The target was a glycosyltransferase 2-like domain-containing protein from an Acidobacteriota bacterium.

Target sequence: MPPITAILHTCNDAERLGRALESLRPCDEFLVVDHGSTDATLRVAREYGARIRTAEPNLSQRNYLVSVLHDWVLYLLPSESLTEGLEASLYEWKLYEAGDVAAIPACSAFVREETRDGWTEGRPSTRLIPKGWNNWNGDFPREASNTMMLQGDLLRFRLP

Starting minibinder sequence: ETRAAAVARKLDGLRRYVEMIQDAEGEEREALIRLFEIQLRHSQRALPDVDFEGEAREYARRRR

A model of the two together, with the target as the first chain:
Amino acid sequence: MPPITAILHTCNDAERLGRALESLRPCDEFLVVDHGSTDATLRVAREYGARIRTAEPNLSQRNYLVSVLHDWVLYLLPSESLTEGLEASLYEWKLYEAGDVAAIPACSAFVREETRDGWTEGRPSTRLIPKGWNNWNGDFPREASNTMMLQGDLLRFRLP
Amino acid sequence: ETRAAAVARKLDGLRRYVEMIQDAEGEEREALIRLFEIQLRHSQRALPDVDFEGEAREYARRRR
């Protein structure tokens, strides 16, 4: 049963971070990489038991991931939350046999963005990655082909 | 999550794989088939009374 580290990059996210962390029930560790918050972001992170790193401008994403406890990492924006369906899919993925997990290069989830009139159609985004992942677009995992699609949605809220 | 929602979620996932497999060739197709088989097996174990394989085959037949 592969445990999961959630990683979140934050900057002045006090009003949204708690919701994001509350939705991460399937995850076994939280790592917050903070980019200079001046609000209560870090207090919220500490209340949820997250480990906190200060972002460094020249540090690659691999360097943040080398210190996490678990071999699989879920990448989430502070504005995002897991739906109940995606939580269920993650719990089910944690029950996968070691041979099946070894055959999965990464997992993607559908992201739906909040608009004034509702939610966009889900768009795939690679989010559950092995600890050694080295394919990044800035702070964000680059999309990979042939990923396992986790069903259920990731919701990206507009406000807060 | 309700049972009805779990069934729908799993069927949607398997149908998506059918679509991707039908549009793919070569090594990409083979990789997608392996992922489909993993997800099918785990869906069937989770809800043994639902014929996920039959539903996926029927969906595949209706597509061009």

Every structure and effect described here came from computational prediction, and none was confirmed by experiment.

Introducing E25->D and L32->N into the binder left its predicted affinity about unchanged. Position 25, in a loop, made no lasting contact with either side chain. On the second helix, L32 had only grazed the target's N146, whereas N32 hydrogen-bonded to it. The binder's Y17 also gained a hydrogen bond to the target's T147 backbone. These bonds brought no clear benefit, and the starting sequence remained the working design.

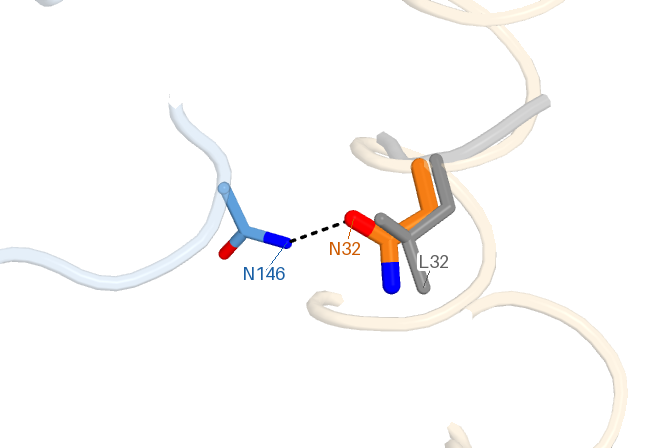
L32->N beside N146, with the old side chain in gray, the new one in orange and the target in blue. Throughout, dashed lines are the polar contacts of just the one model drawn; the text goes by what most predictions agree on, which may be fewer bonds.

Pairing L32->N with Q39->L seemed to enhance predicted affinity, and both mutations entered the working design. On the second helix, Q39 had rested against the target's M148 and hydrogen-bonded to the M149 backbone, while L39 only brushed Y96 and M148. N32 lightly touched the target's N146, and the binder's Y17 again bonded to the T147 backbone. Leucine may have suited its nonpolar neighbors, but it was never tested alone.

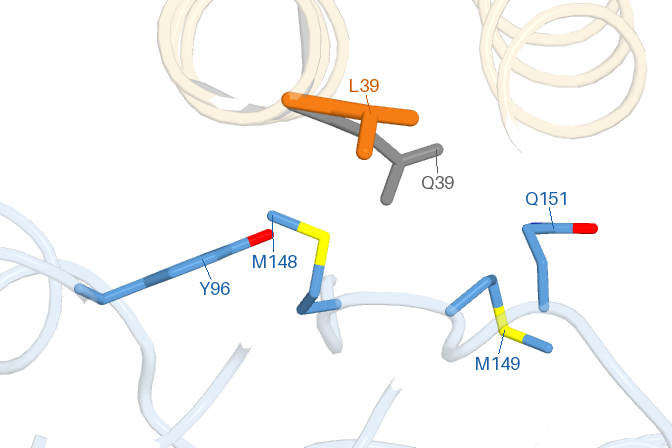
Q39->L with the target's Y96, M148, M149 and Q151.

Predicted binding strength for the N32->Y variant was lower than for the working design. Both side chains only skimmed the target's N146, but the binder's L35 lost its packing against the target's M148. The bulky ring may have disturbed the nearby fit, and N32 stayed.

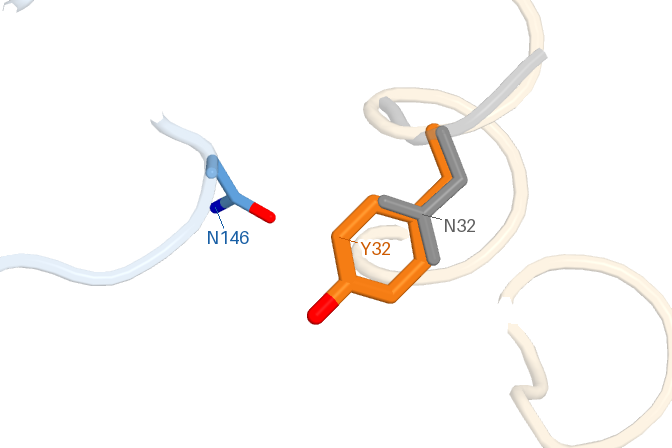
N32->Y next to the target's N146.

Relative to the working design, M20->R gave a poorer predicted binder and was dropped. M20, on the first helix, had lain just within reach of the target's M149, and arginine made similarly faint contact with T147 and M149. It plausibly brought a charge to the interface without a partner to offset it.

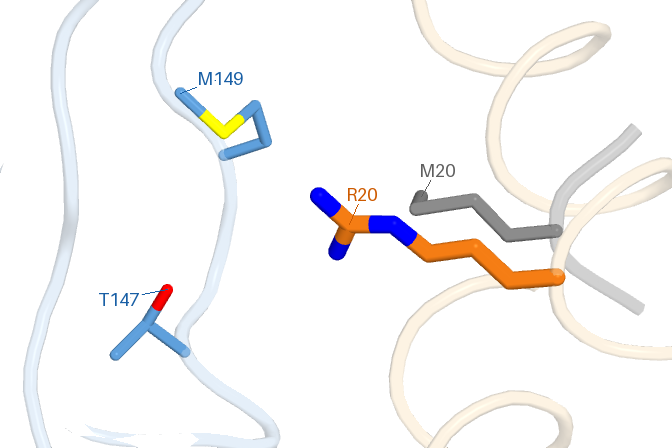
M20->R near the target's T147 and M149.

The modelled interface after G13->S, R16->Y and H42->F was about as stable as before. On the first helix, S13 added light contact with the target's M149, and Y16 reached M149 while keeping arginine's contact with F110. On the second, F42 traded histidine's hydrogen bond to the target's D100 for packing against E92 and L95, still touching Y96. Gains and losses may have cancelled, and none of these mutations was kept.

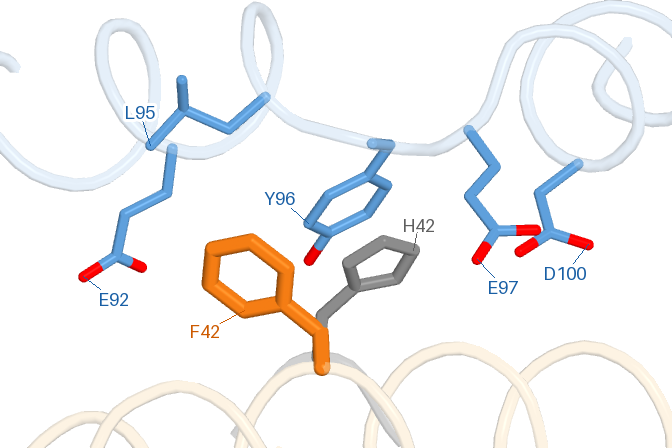
H42->F among the target's E92, L95, Y96, E97 and D100.

Per the model, combining R9->T, Y17->V and I38->N probably impaired recognition of the target severely. The variant could not be placed reliably and was discarded. On the first helix, R9 had formed a salt bridge with the target's E92 and a hydrogen bond with S89, and Y17 had bonded to the T147 and M149 backbone. On the second, I38 had nestled among the target's Y96, D100, I104 and M148. This step could not show which change mattered most.

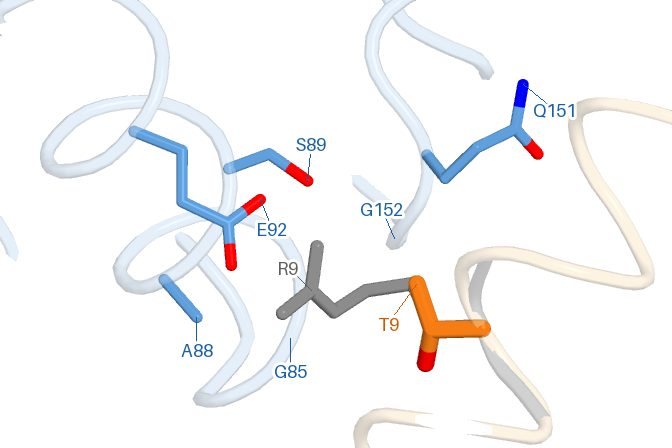
R9->T, with the variant laid onto the earlier pose, near the target's S89, E92 and Q151.

Introducing I38->N alone sharply decreased predicted affinity, again leaving no dependable binding mode. This mutation was therefore enough to produce a loss like the previous one. Isoleucine had filled a largely hydrophobic site on the target, where a polar amide would probably shed water without finding good hydrogen-bond partners. I38 was retained.

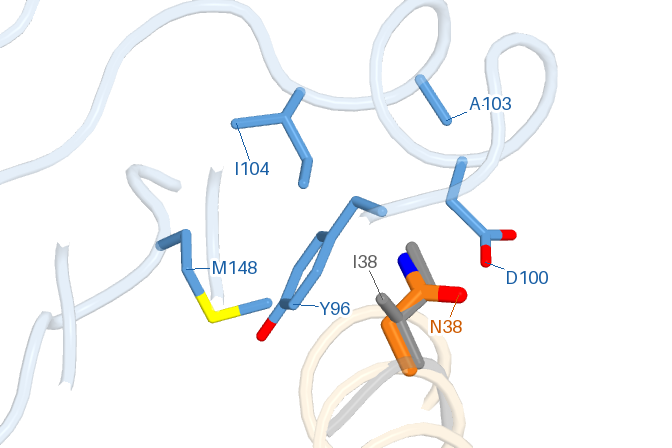
I38->N, overlaid on the earlier pose, among the target's Y96, D100, A103, I104 and M148.

R9->K with R16->I seemed to diminish affinity in the prediction, and neither was kept. K9 still hydrogen-bonded to the target's S89 and added a bond to the G85 backbone, but it lacked the salt bridge to E92. I16 lay against the target's F110 as arginine had. Keeping a positive charge at position 9 had not preserved its interactions, although either mutation could have caused the decline.

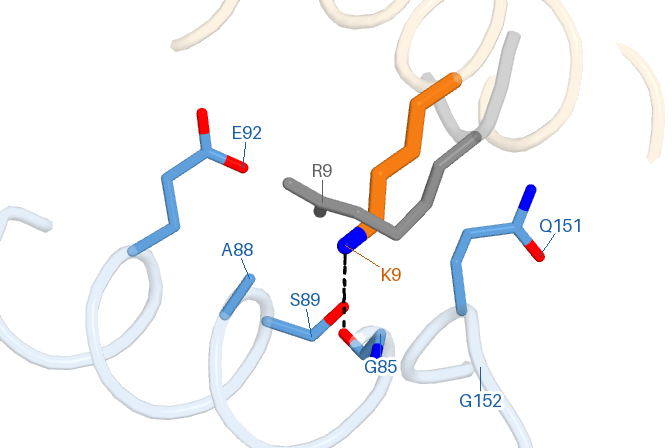
R9->K beside the target's G85, A88, S89, E92 and Q151.

Computed binding strength for the E1->D variant was lower than for the working design, so E1 stayed. Either acid at the binder's N-terminus sat near the like charge of the target's E92. Elsewhere, hydrogen bonds were lost from the binder's R9 to the target's S89 and from H42 to D100. The local contacts did not explain why so small a change had these effects.

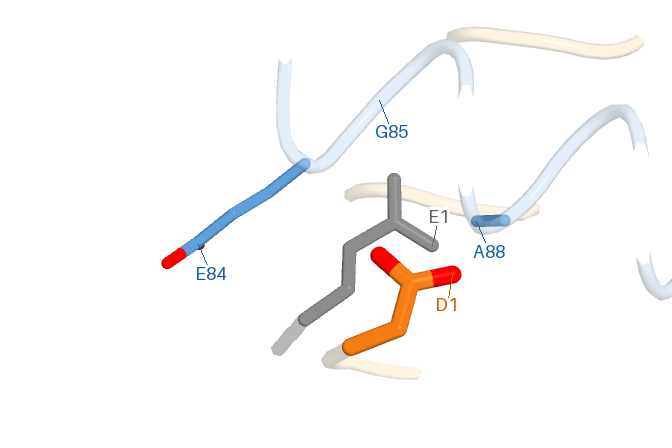
E1->D near the target's E84, G85 and A88.

R9->N made the design a poorer predicted binder and was set aside. Arginine had stretched along the target's G85, A88 and Q151 while engaging S89 and E92, whereas asparagine merely grazed Q151. It was probably too short to cover this surface.

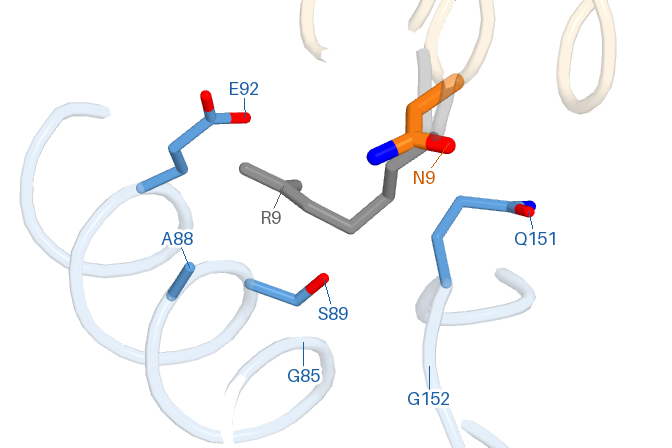
R9->N with the target's G85, A88, S89, E92 and Q151.

The predicted interface after G13->K was far less stable, and glycine was retained. G13, on the first helix, had sat close to the target's Q151, and with lysine the model found no convincing arrangement of the complex. Since serine had been tolerated here alongside other mutations, there may have been room only for a small residue.

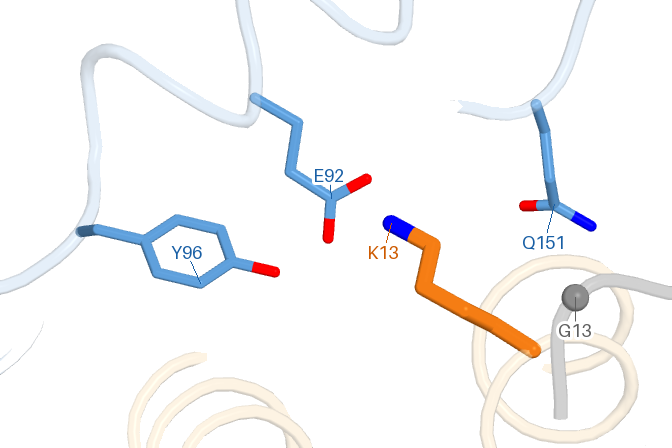
G13->K near the target's E92, Y96 and Q151.

Per the model, R9->F probably enhanced recognition of the target, and it joined the working design. Phenylalanine gave up the salt bridge and the S89 hydrogen bond but lay against the target's A88, S89, E92 and Q151, with a backbone hydrogen bond to Q151. The binder's D12 and H42 gained hydrogen bonds to the target's Q151 and E92, respectively, and E1 no longer sat near E92. Covering this patch seemed to matter more than carrying a charge.

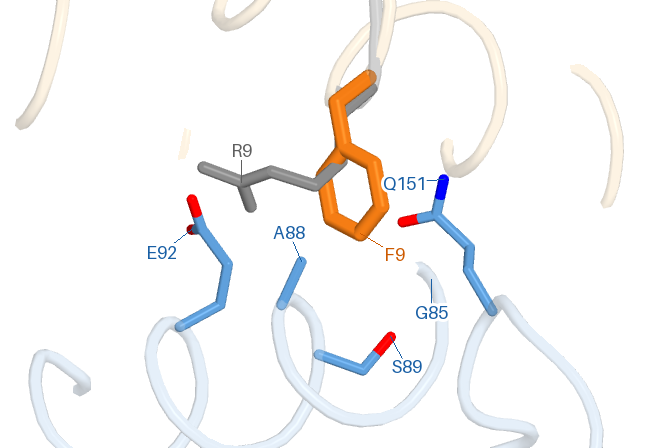
R9->F, with the old binder laid onto the new pose, against the target's A88, S89, E92 and Q151.

Introducing E37->N and I38->L decreased predicted affinity, and both were dropped. Position 37, on the second helix, had no persistent target contact in either form. L38 kept isoleucine's contacts with the target's Y96, D100 and I104 and added M148, so the contacts did not explain the loss. Leucine's different branching may have fitted less well, or losing E37 may have affected the helix.

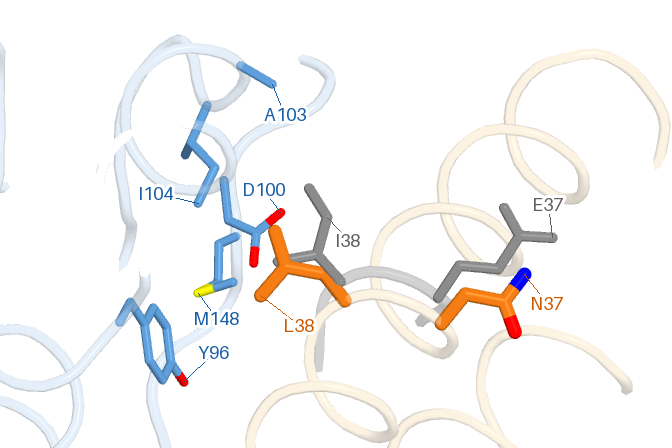
I38->L and E37->N, with the target's Y96, D100, A103, I104 and M148.

R45->F seemed to diminish predicted affinity greatly and was not kept. R45, on the second helix, had formed salt bridges with the target's E97 and D100, whereas phenylalanine found no steady partner. The binder's F9 also lost part of its contact with the target. This acidic patch appeared to need a positive charge that a ring could not supply.

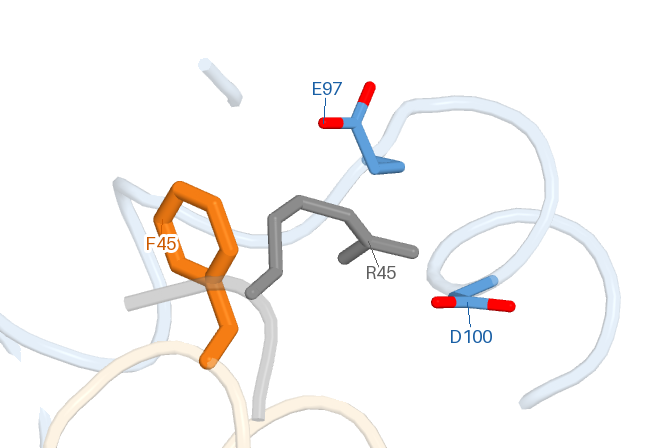
R45->F beside the target's E97 and D100.

Modelled binding strength for the variant carrying E30->A, R34->I and I38->L was far lower than for the working design, which stayed as it was. Positions 30 and 34 of the second helix made no stable target contact before or after, and L38 touched the target's Y96, D100 and I104 as isoleucine had. The contacts offered no explanation. Both variants containing L38 had lost ground, but neither isolated it.

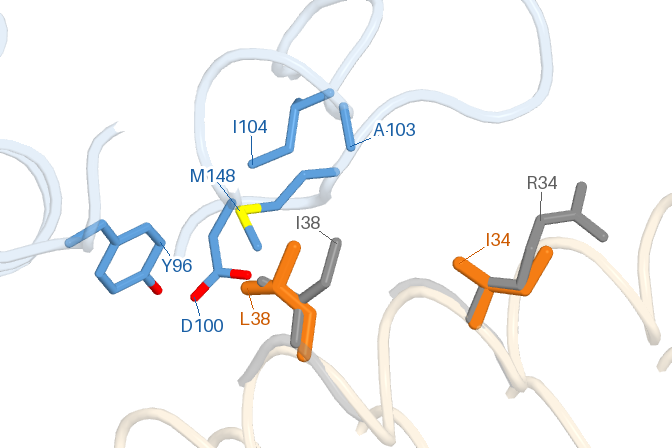
I38->L and R34->I, with the target's Y96, D100, A103, I104 and M148.

Relative to the working design, F9->R with I38->E gave a far poorer predicted binder, with no trustworthy placement on the target, and was discarded. Arginine at position 9 had supported a well-defined complex earlier, so suspicion fell mainly on E38. It would have put a negative charge beside the target's D100 and the hydrophobic Y96 and I104.

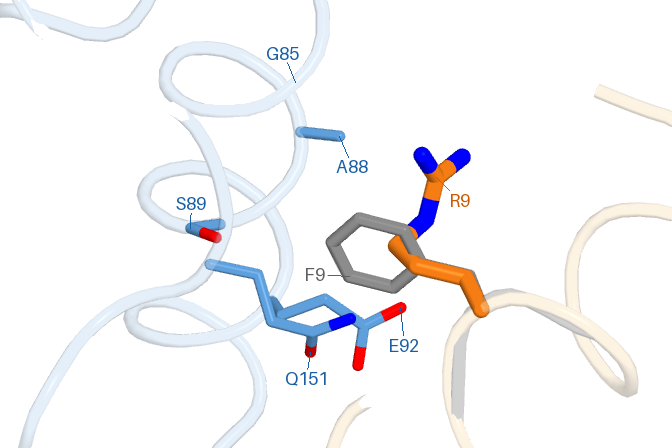
F9->R, with the variant superposed on the earlier pose, near the target's A88, S89, E92 and Q151.

The computed interface after K10->R was much less stable, and K10 was retained. Both residues at this first-helix position formed a salt bridge with the target's E92, so the contacts did not account for the large drop. Arginine's broader tip may have been harder to accommodate.

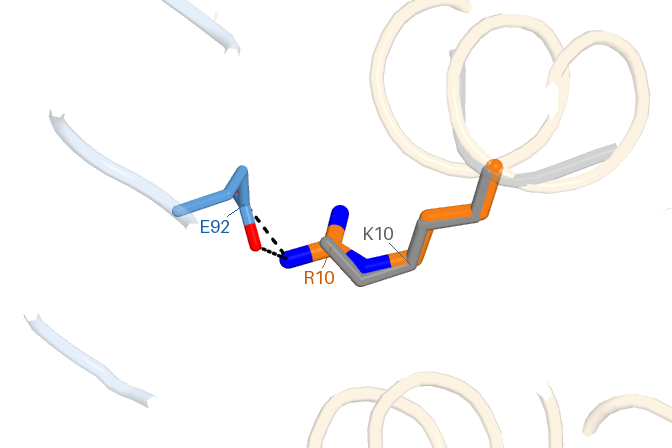
K10->R facing the target's E92.

Per the model, F9->Y, Y17->H and A31->G together probably enhanced recognition of the target, and all were carried forward. Y9 touched less of the target than phenylalanine but hydrogen-bonded to S89 and kept the interactions with Q151. H17 preserved the bond to the target's M149 backbone while settling against M148 and M149. G31, on the second helix, touched the target's N146 less than alanine had, perhaps making room for the binder's E28, which now met S145 and formed a backbone hydrogen bond with N146. The binder's R16 also regained contact with the target's F110. No single mutation could be given the credit.

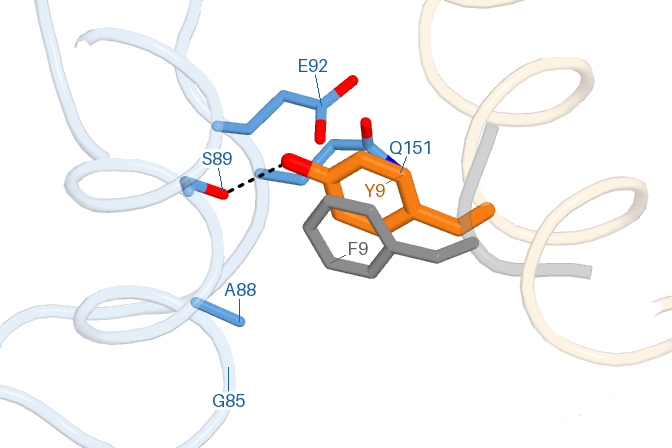
F9->Y with the target's G85, A88, S89, E92 and Q151.

This design was the best overall and was predicted to bind far better than the start, from which it differed by R9->Y, Y17->H, A31->G, L32->N and Q39->L.

Final sequence: ETRAAAVAYKLDGLRRHVEMIQDAEGEEREGNIRLFEILLRHSQRALPDVDFEGEAREYARRRR

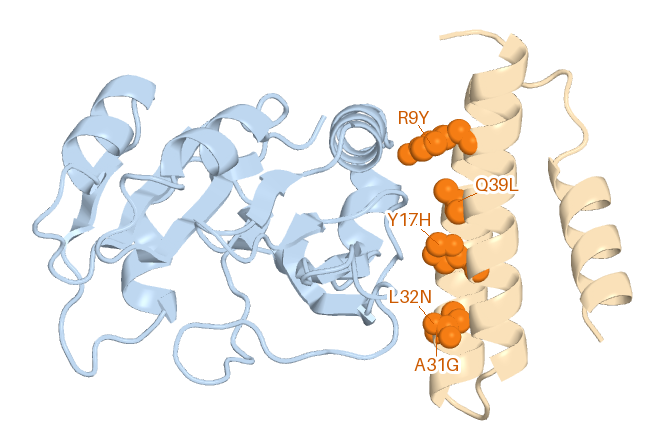
The final complex, with the target in pale blue, the binder in pale orange and side chains that differ from the start as orange spheres.

The predictions favored a hydrophobic center on the binder's second helix, with I38 seated among the target's Y96, A103, I104 and M148 and flanked by L35 and L39. Beside it, they favored positive charge facing the target's acids, with R45 meeting E97 and D100 and K10 meeting E92. R41 also paired with the target's D100, though neither it nor L35 was varied, and H42 lay against E92, L95 and Y96.

On the first helix, the predictions favored an aromatic ring at position 9 near the target's S89 and Q151, a small residue at 13, and a side chain at 17 able to hydrogen-bond to the target's M149 backbone. Compact residues at binder positions 31 and 32 accompanied the best fit against the target's N146 loop.

They disfavored polar or acidic residues at binder position 38, and even leucine there was suspect. The other changes to avoid were loss of the charge at 45, asparagine at 9, long basic side chains at 13 or 20, tyrosine at 32, and the seemingly conservative swaps K10->R and E1->D.